Biochemist: A tryptophan at the very tip of the target's chain marks this site. The target is a clostridial dinitrogenase iron-molybdenum cofactor biosynthesis domain-containing protein: MGCIAVKVAIAKWENSISPLFDVSRELLVAEVERGQAITRRLVRFVEGDWFSRIEQVVNQGVETLICGGISDFYYRHLLARGIRVIPWVTGEVEEVLQAFGQNELSGKKFAMPGSGRWRRRCRGGW

The starting binder is a nanobody, numbered sequentially rather than by antibody convention: QVQLQESGGGLVQPGGSLRLSCAASGSGVIILLMGWYRQAPGKQREQVATIDYNGKEYYADSVKGRFTISRDNAKNTVYLQMNSLKPEDTAVYYCNAFYRAPSGRNPLSWGQGTQVTVSS

Structural biologist: That is target Trp126, which meets the binder's CDR1. CDR2, CDR3 and the framework also touch the target, mostly on its loops. The structures are computed, and each mutation's effect is inferred from the predicted interface rather than measured. Each mutant is made from, and compared with, the best design so far, the incumbent.

Biochemist: Would p.Leu33Gln/p.Leu108Thr likely compromise the binder's hold?

Structural biologist: Yes, severely, the prediction says. Binder Leu33 in CDR1 rests against target Pro19, Leu20 and Met112, and Leu108 in CDR3 against target Leu20 and Asp22. The mutant cannot be placed reliably at all. Polar replacements probably suit this largely greasy patch poorly, though neither can be blamed individually.

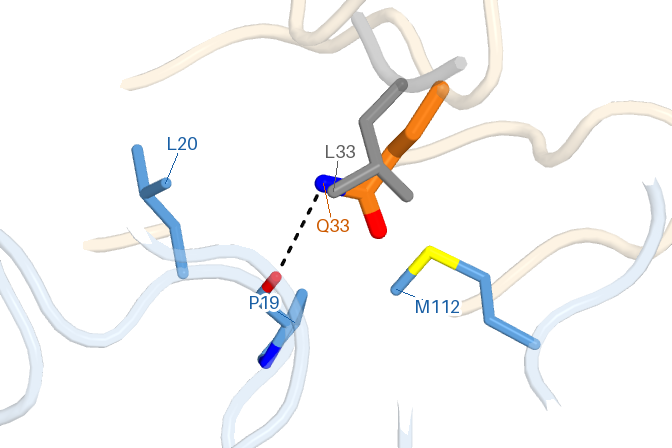
Binder p.Leu33Gln, old side chain gray and new orange, with target Pro19, Leu20 and Met112 in blue. The close-ups each come from a single predicted structure, whose polar contacts are dashed; the text counts only contacts that most of the models share.

Biochemist: Does p.Arg105Ser strengthen binding?

Structural biologist: No, predicted binding stays about the same, so the arginine remains. This CDR3 residue lies against target Asp72, but also near the like charge of target Arg76. Serine only grazes Asp72, so losing a contact and relieving a repulsion may cancel out.

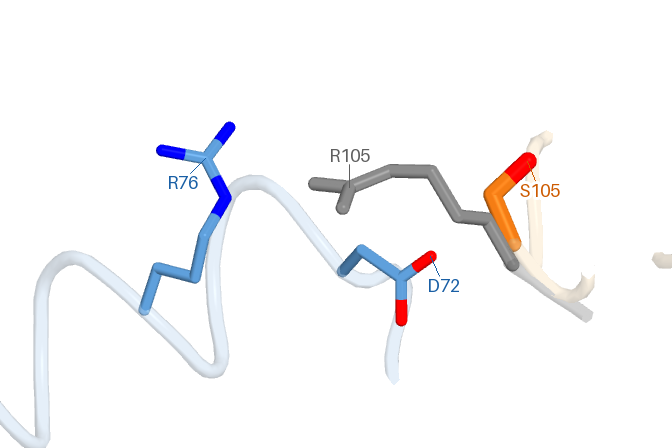
Binder p.Arg105Ser with target Asp72 and Arg76.

Biochemist: Give me a call on p.Arg100Asn: keep, cut, or indifferent?

Structural biologist: Cut; computed binding is far worse. Binder Arg100 in CDR3 merely brushes target Trp88, Gly114, Ser115 and Trp118, and asparagine finds no consistent partner. Binder Gln47 and Tyr58 even gain hydrogen bonds to target Ser18 and Thr90, respectively. The contacts don't explain so large a loss.

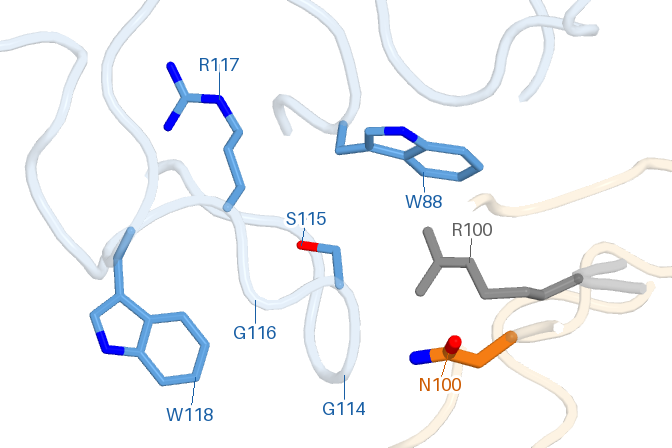
Binder p.Arg100Asn with target Trp88 and Gly114 through Trp118.

Biochemist: What does p.Tyr53Arg do to affinity?

Structural biologist: It raises predicted affinity, and this mutant becomes the incumbent. The CDR2 tyrosine sits against target Gly114, whereas arginine lies along target Pro113 and Trp126 and hydrogen-bonds to the latter's backbone. A long, flexible donor plausibly suits the chain's end, outweighing the contacts that binder Leu32 and Leu33 lose with target Gly114 and Met112.

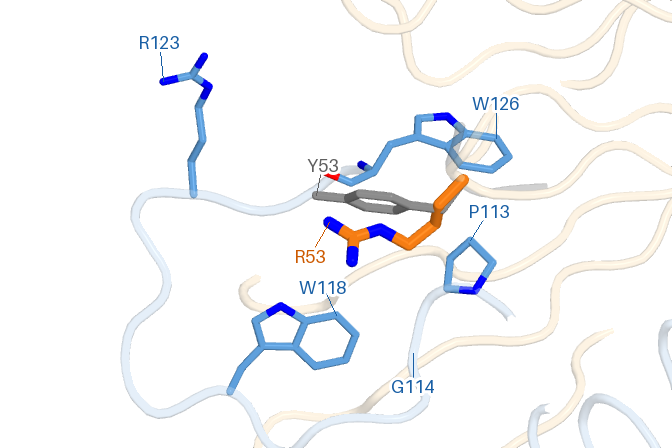
Binder p.Tyr53Arg with target Pro113, Gly114, Trp118, Arg123 and Trp126.

Biochemist: Does p.Tyr59Thr favour binding or disfavour it?

Structural biologist: Neither, it seems from the prediction, so tyrosine stays. Either residue at this CDR2 position only skims target Trp13 and Glu14, suggesting that the ring contributes little to the interface.

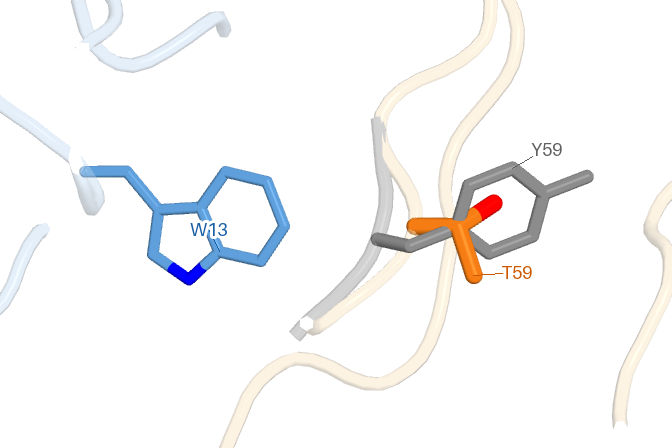
Binder p.Tyr59Thr with target Trp13.

Biochemist: Would p.Tyr59Leu likely loosen the hold?

Structural biologist: Unlikely; the modelled hold is much the same, and the incumbent stands. Leucine is as peripheral to target Trp13 and Glu14 as tyrosine. Binder Asp61 gains a backbone hydrogen bond to target Glu14, without evident benefit.

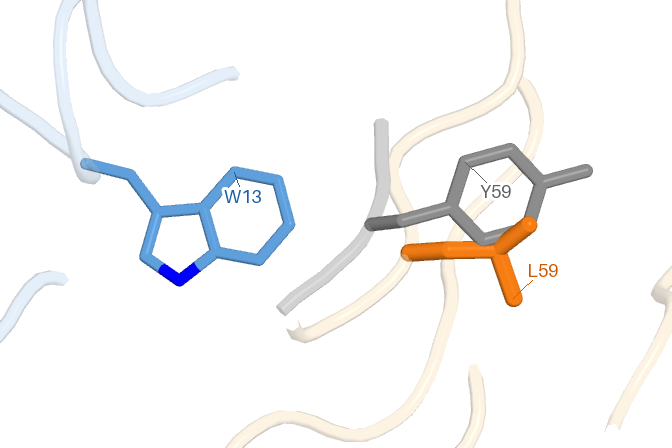
Binder p.Tyr59Leu with target Trp13.

Biochemist: Does p.Ile51Met/p.Asn54Trp strengthen binding?

Structural biologist: No, predicted binding gets far weaker, and both CDR2 mutations are dropped. Binder position 51 hardly reaches target Trp126 either way. At 54, tryptophan keeps asparagine's contact with target Pro113 and adds Cys122 and Arg123. Meanwhile binder Val29 and Ile31 lose their backbone hydrogen bonds to target Gly125, and binder Ile30 leaves target Trp118. The bulky ring may displace the target's tail, but the methionine could also be responsible.

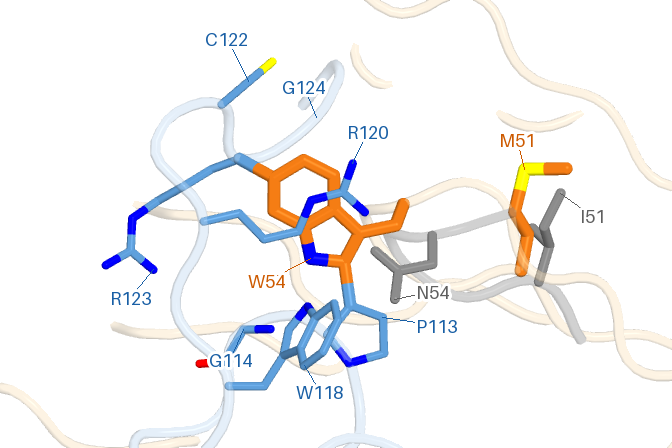
Binder p.Ile51Met/p.Asn54Trp with target residues including Pro113, Trp118, Cys122 and Arg123.

Biochemist: Your call on p.Arg105His/p.Asn106Arg: keep, cut, or indifferent?

Structural biologist: Cut; binding is predicted to worsen sharply. In CDR3, histidine largely gives up Arg105's contact with target Asp72. Binder Arg106 retains asparagine's backbone hydrogen bond to Asp72 and its contact with target Trp88, and adds a salt bridge to Asp72. Yet CDR1 again loses its links to target Gly125 and Trp118. The cause is unclear, but a new salt bridge evidently guarantees nothing.

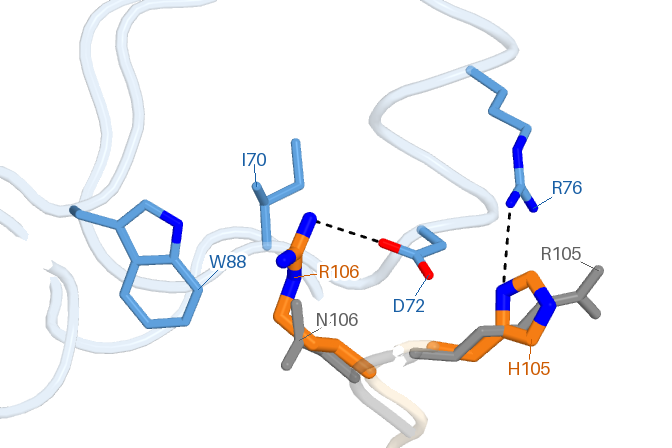
Binder p.Arg105His/p.Asn106Arg with target Ile70, Asp72, Arg76 and Trp88.

Biochemist: What does p.Phe98Gly do to affinity?

Structural biologist: Nothing meaningful; computed affinity holds steady, and phenylalanine stays. Its CDR3 ring covers target Leu20, Gly69, Ile70 and Trp88, while glycine scarcely reaches Trp88. The binder shifts, and its Leu32 settles against target Met112, Gly114 and Ser115, perhaps compensating. Those same CDR1 links vanish here too, so their loss alone probably doesn't explain the previous two outcomes.

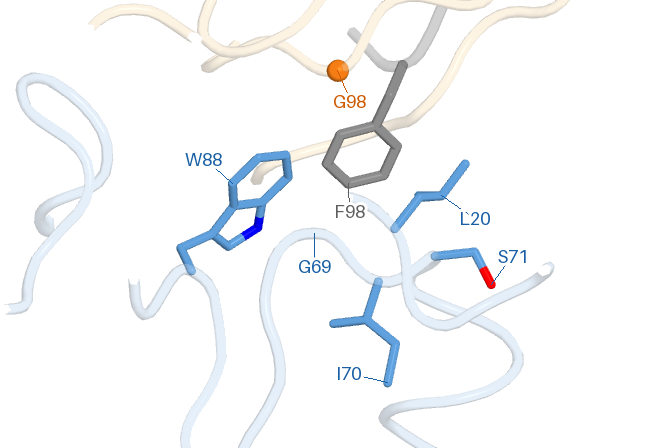
Binder p.Phe98Gly with target Leu20, Gly69, Ile70, Ser71 and Trp88.

Biochemist: Does p.Val29Asn/p.Thr50Ala favour binding or disfavour it?

Structural biologist: It favours predicted binding, and both mutations enter the incumbent. Binder position 29 keeps its backbone hydrogen bond to target Gly125. In CDR2, Thr50 touches target Pro19, whereas alanine meets target Trp13. Binder Tyr59 and Asp61 gain backbone hydrogen bonds to target Trp13 and Glu14. A smaller residue may let that loop settle closer, although this pair alone cannot assign credit.

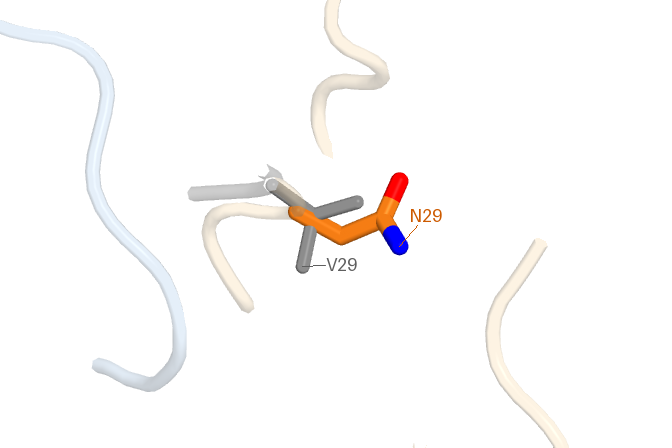
Binder p.Val29Asn, with no target residue near enough to draw.

Biochemist: Would reverting with p.Asn29Val likely compromise the hold?

Structural biologist: Unlikely; the expected hold stays about the same, so asparagine remains. The bond to target Gly125 uses only backbone atoms and survives, while binder Ile30 regains a contact with target Trp118 that the double mutant lacks. With Ala50 still present, this points to p.Thr50Ala as the source of the preceding gain.

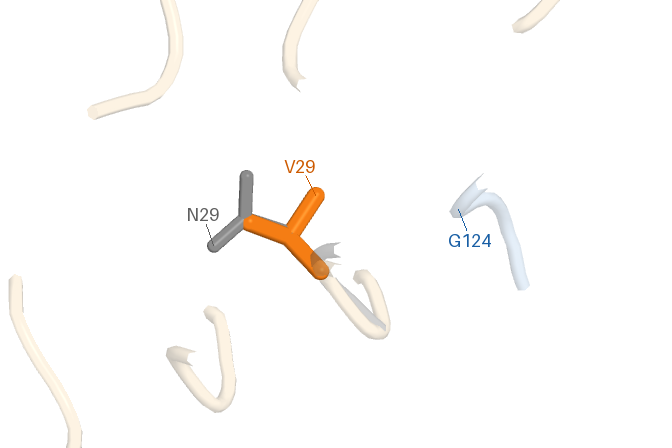
Binder p.Asn29Val with target Gly124.

Biochemist: Does p.Ala50Tyr strengthen binding?

Structural biologist: No, modelled binding gets weaker, so alanine stays. Tyrosine touches target Pro19 as well as Trp13, but binder Tyr59 loses its backbone hydrogen bond to Trp13. Since alanine also appears to beat threonine, I infer that room is limited here.

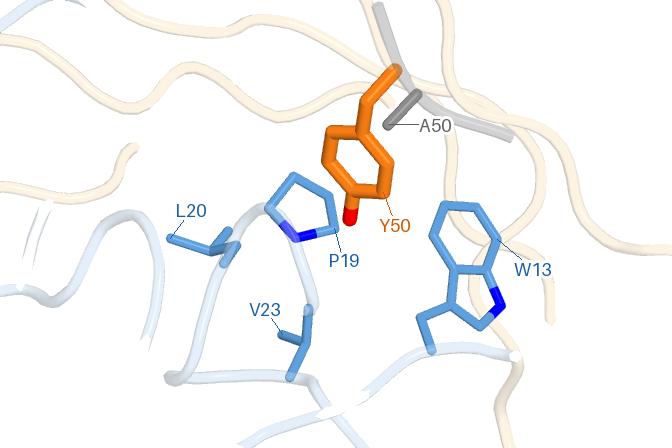
Binder p.Ala50Tyr with target Trp13, Pro19, Leu20 and Val23.

Biochemist: Keep, cut, or indifferent on p.Pro107Asp?

Structural biologist: Keep; predicted binding improves, giving a new incumbent. Neither residue contacts the target consistently. Neighbouring binder Asn106 gains a backbone-to-backbone hydrogen bond with target Asp72, although binder Tyr59 loses its bond to target Trp13. Replacing a rigid proline may let CDR3 fit better, an indirect effect the contacts cannot confirm.

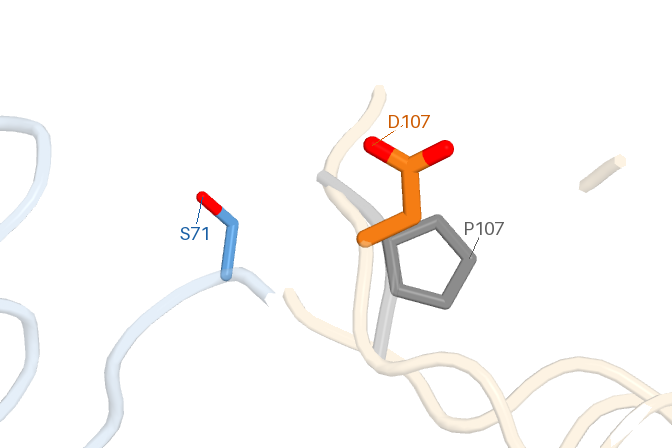
Binder p.Pro107Asp with target Ser71.

Biochemist: What does p.Tyr59Phe/p.Arg105Phe do to affinity?

Structural biologist: Nothing meaningful in the prediction, so neither is adopted. Binder Phe59 recovers the backbone hydrogen bond to target Trp13. Binder Phe105 keeps arginine's contact with target Asp72 and also leans on target Arg76. Both positions again look tolerant.

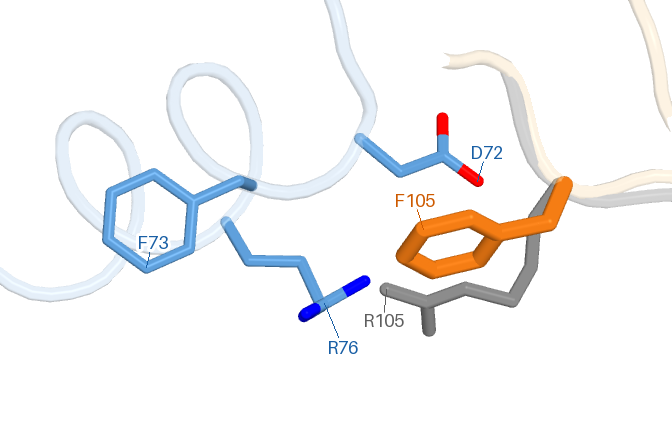
Binder p.Arg105Phe with target Asp72, Phe73 and Arg76.

Biochemist: Does p.Arg53Val/p.Tyr58Leu favour binding or disfavour it?

Structural biologist: It disfavours computed binding, and the incumbent stands. Valine retains target Pro113 but loses Trp126, while leucine, like tyrosine, touches target Trp13 and Pro19. Binder Leu33, Ala50 and Asp52 lose contact with target Leu20, Trp13 and Pro113, respectively. Valine's shorter reach is a plausible cause, but losing the ring at 58 may matter too.

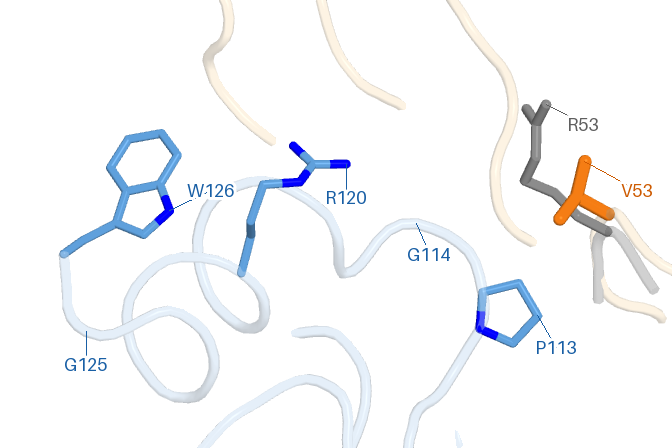
Binder p.Arg53Val with target Pro113, Gly114, Arg120, Gly125 and Trp126.

Biochemist: Which design comes out best overall?

Structural biologist: The one carrying p.Val29Asn/p.Thr50Ala/p.Tyr53Arg/p.Pro107Asp, predicted to bind far better than the start, with a confidently modelled interface: QVQLQESGGGLVQPGGSLRLSCAASGSGNIILLMGWYRQAPGKQREQVAAIDRNGKEYYADSVKGRFTISRDNAKNTVYLQMNSLKPEDTAVYYCNAFYRAPSGRNDLSWGQGTQVTVSS

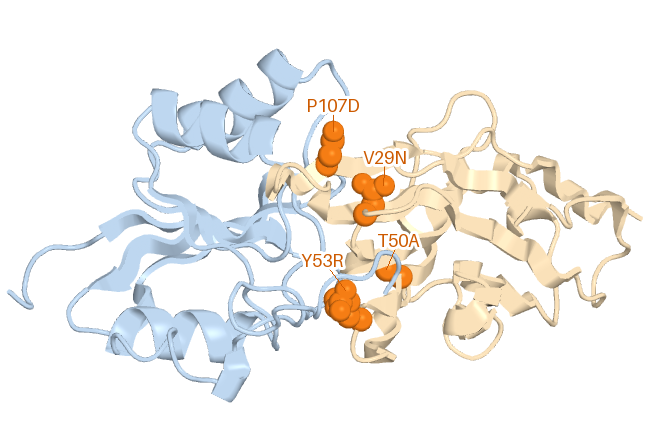
The final complex, target pale blue and binder pale orange, with side chains that differ from the start as orange spheres.

Biochemist: So what does this target want from a binder?

Structural biologist: The predictions favour a long hydrogen-bond donor, arginine, at binder position 53 to reach target Pro113 and Trp126, a small alanine at 50 beside target Trp13, and aspartate over proline at 107. They favour keeping the nonpolar binder pair Leu33 and Leu108 around target Leu20, and binder Arg100, which in the final complex hydrogen-bonds to the backbone of target Gly114.

Binder Asn54 against target Pro113, Tyr58 against target Trp13 and Pro19, and Asn106 against target Asp72 also look worth retaining, though that evidence comes only from paired mutations. Binder positions 29, 59 and 105 allow some latitude, as does 98 with a shift in pose. The framework contacts around target Val23 and Arg25 remain untested.

The predictions argue against making both leucines polar, putting bulk at 50, or enlarging 54 or 106 in the combinations tried. Those enlargements all add local contacts while predicted binding falls, so judge a mutation by the whole interface.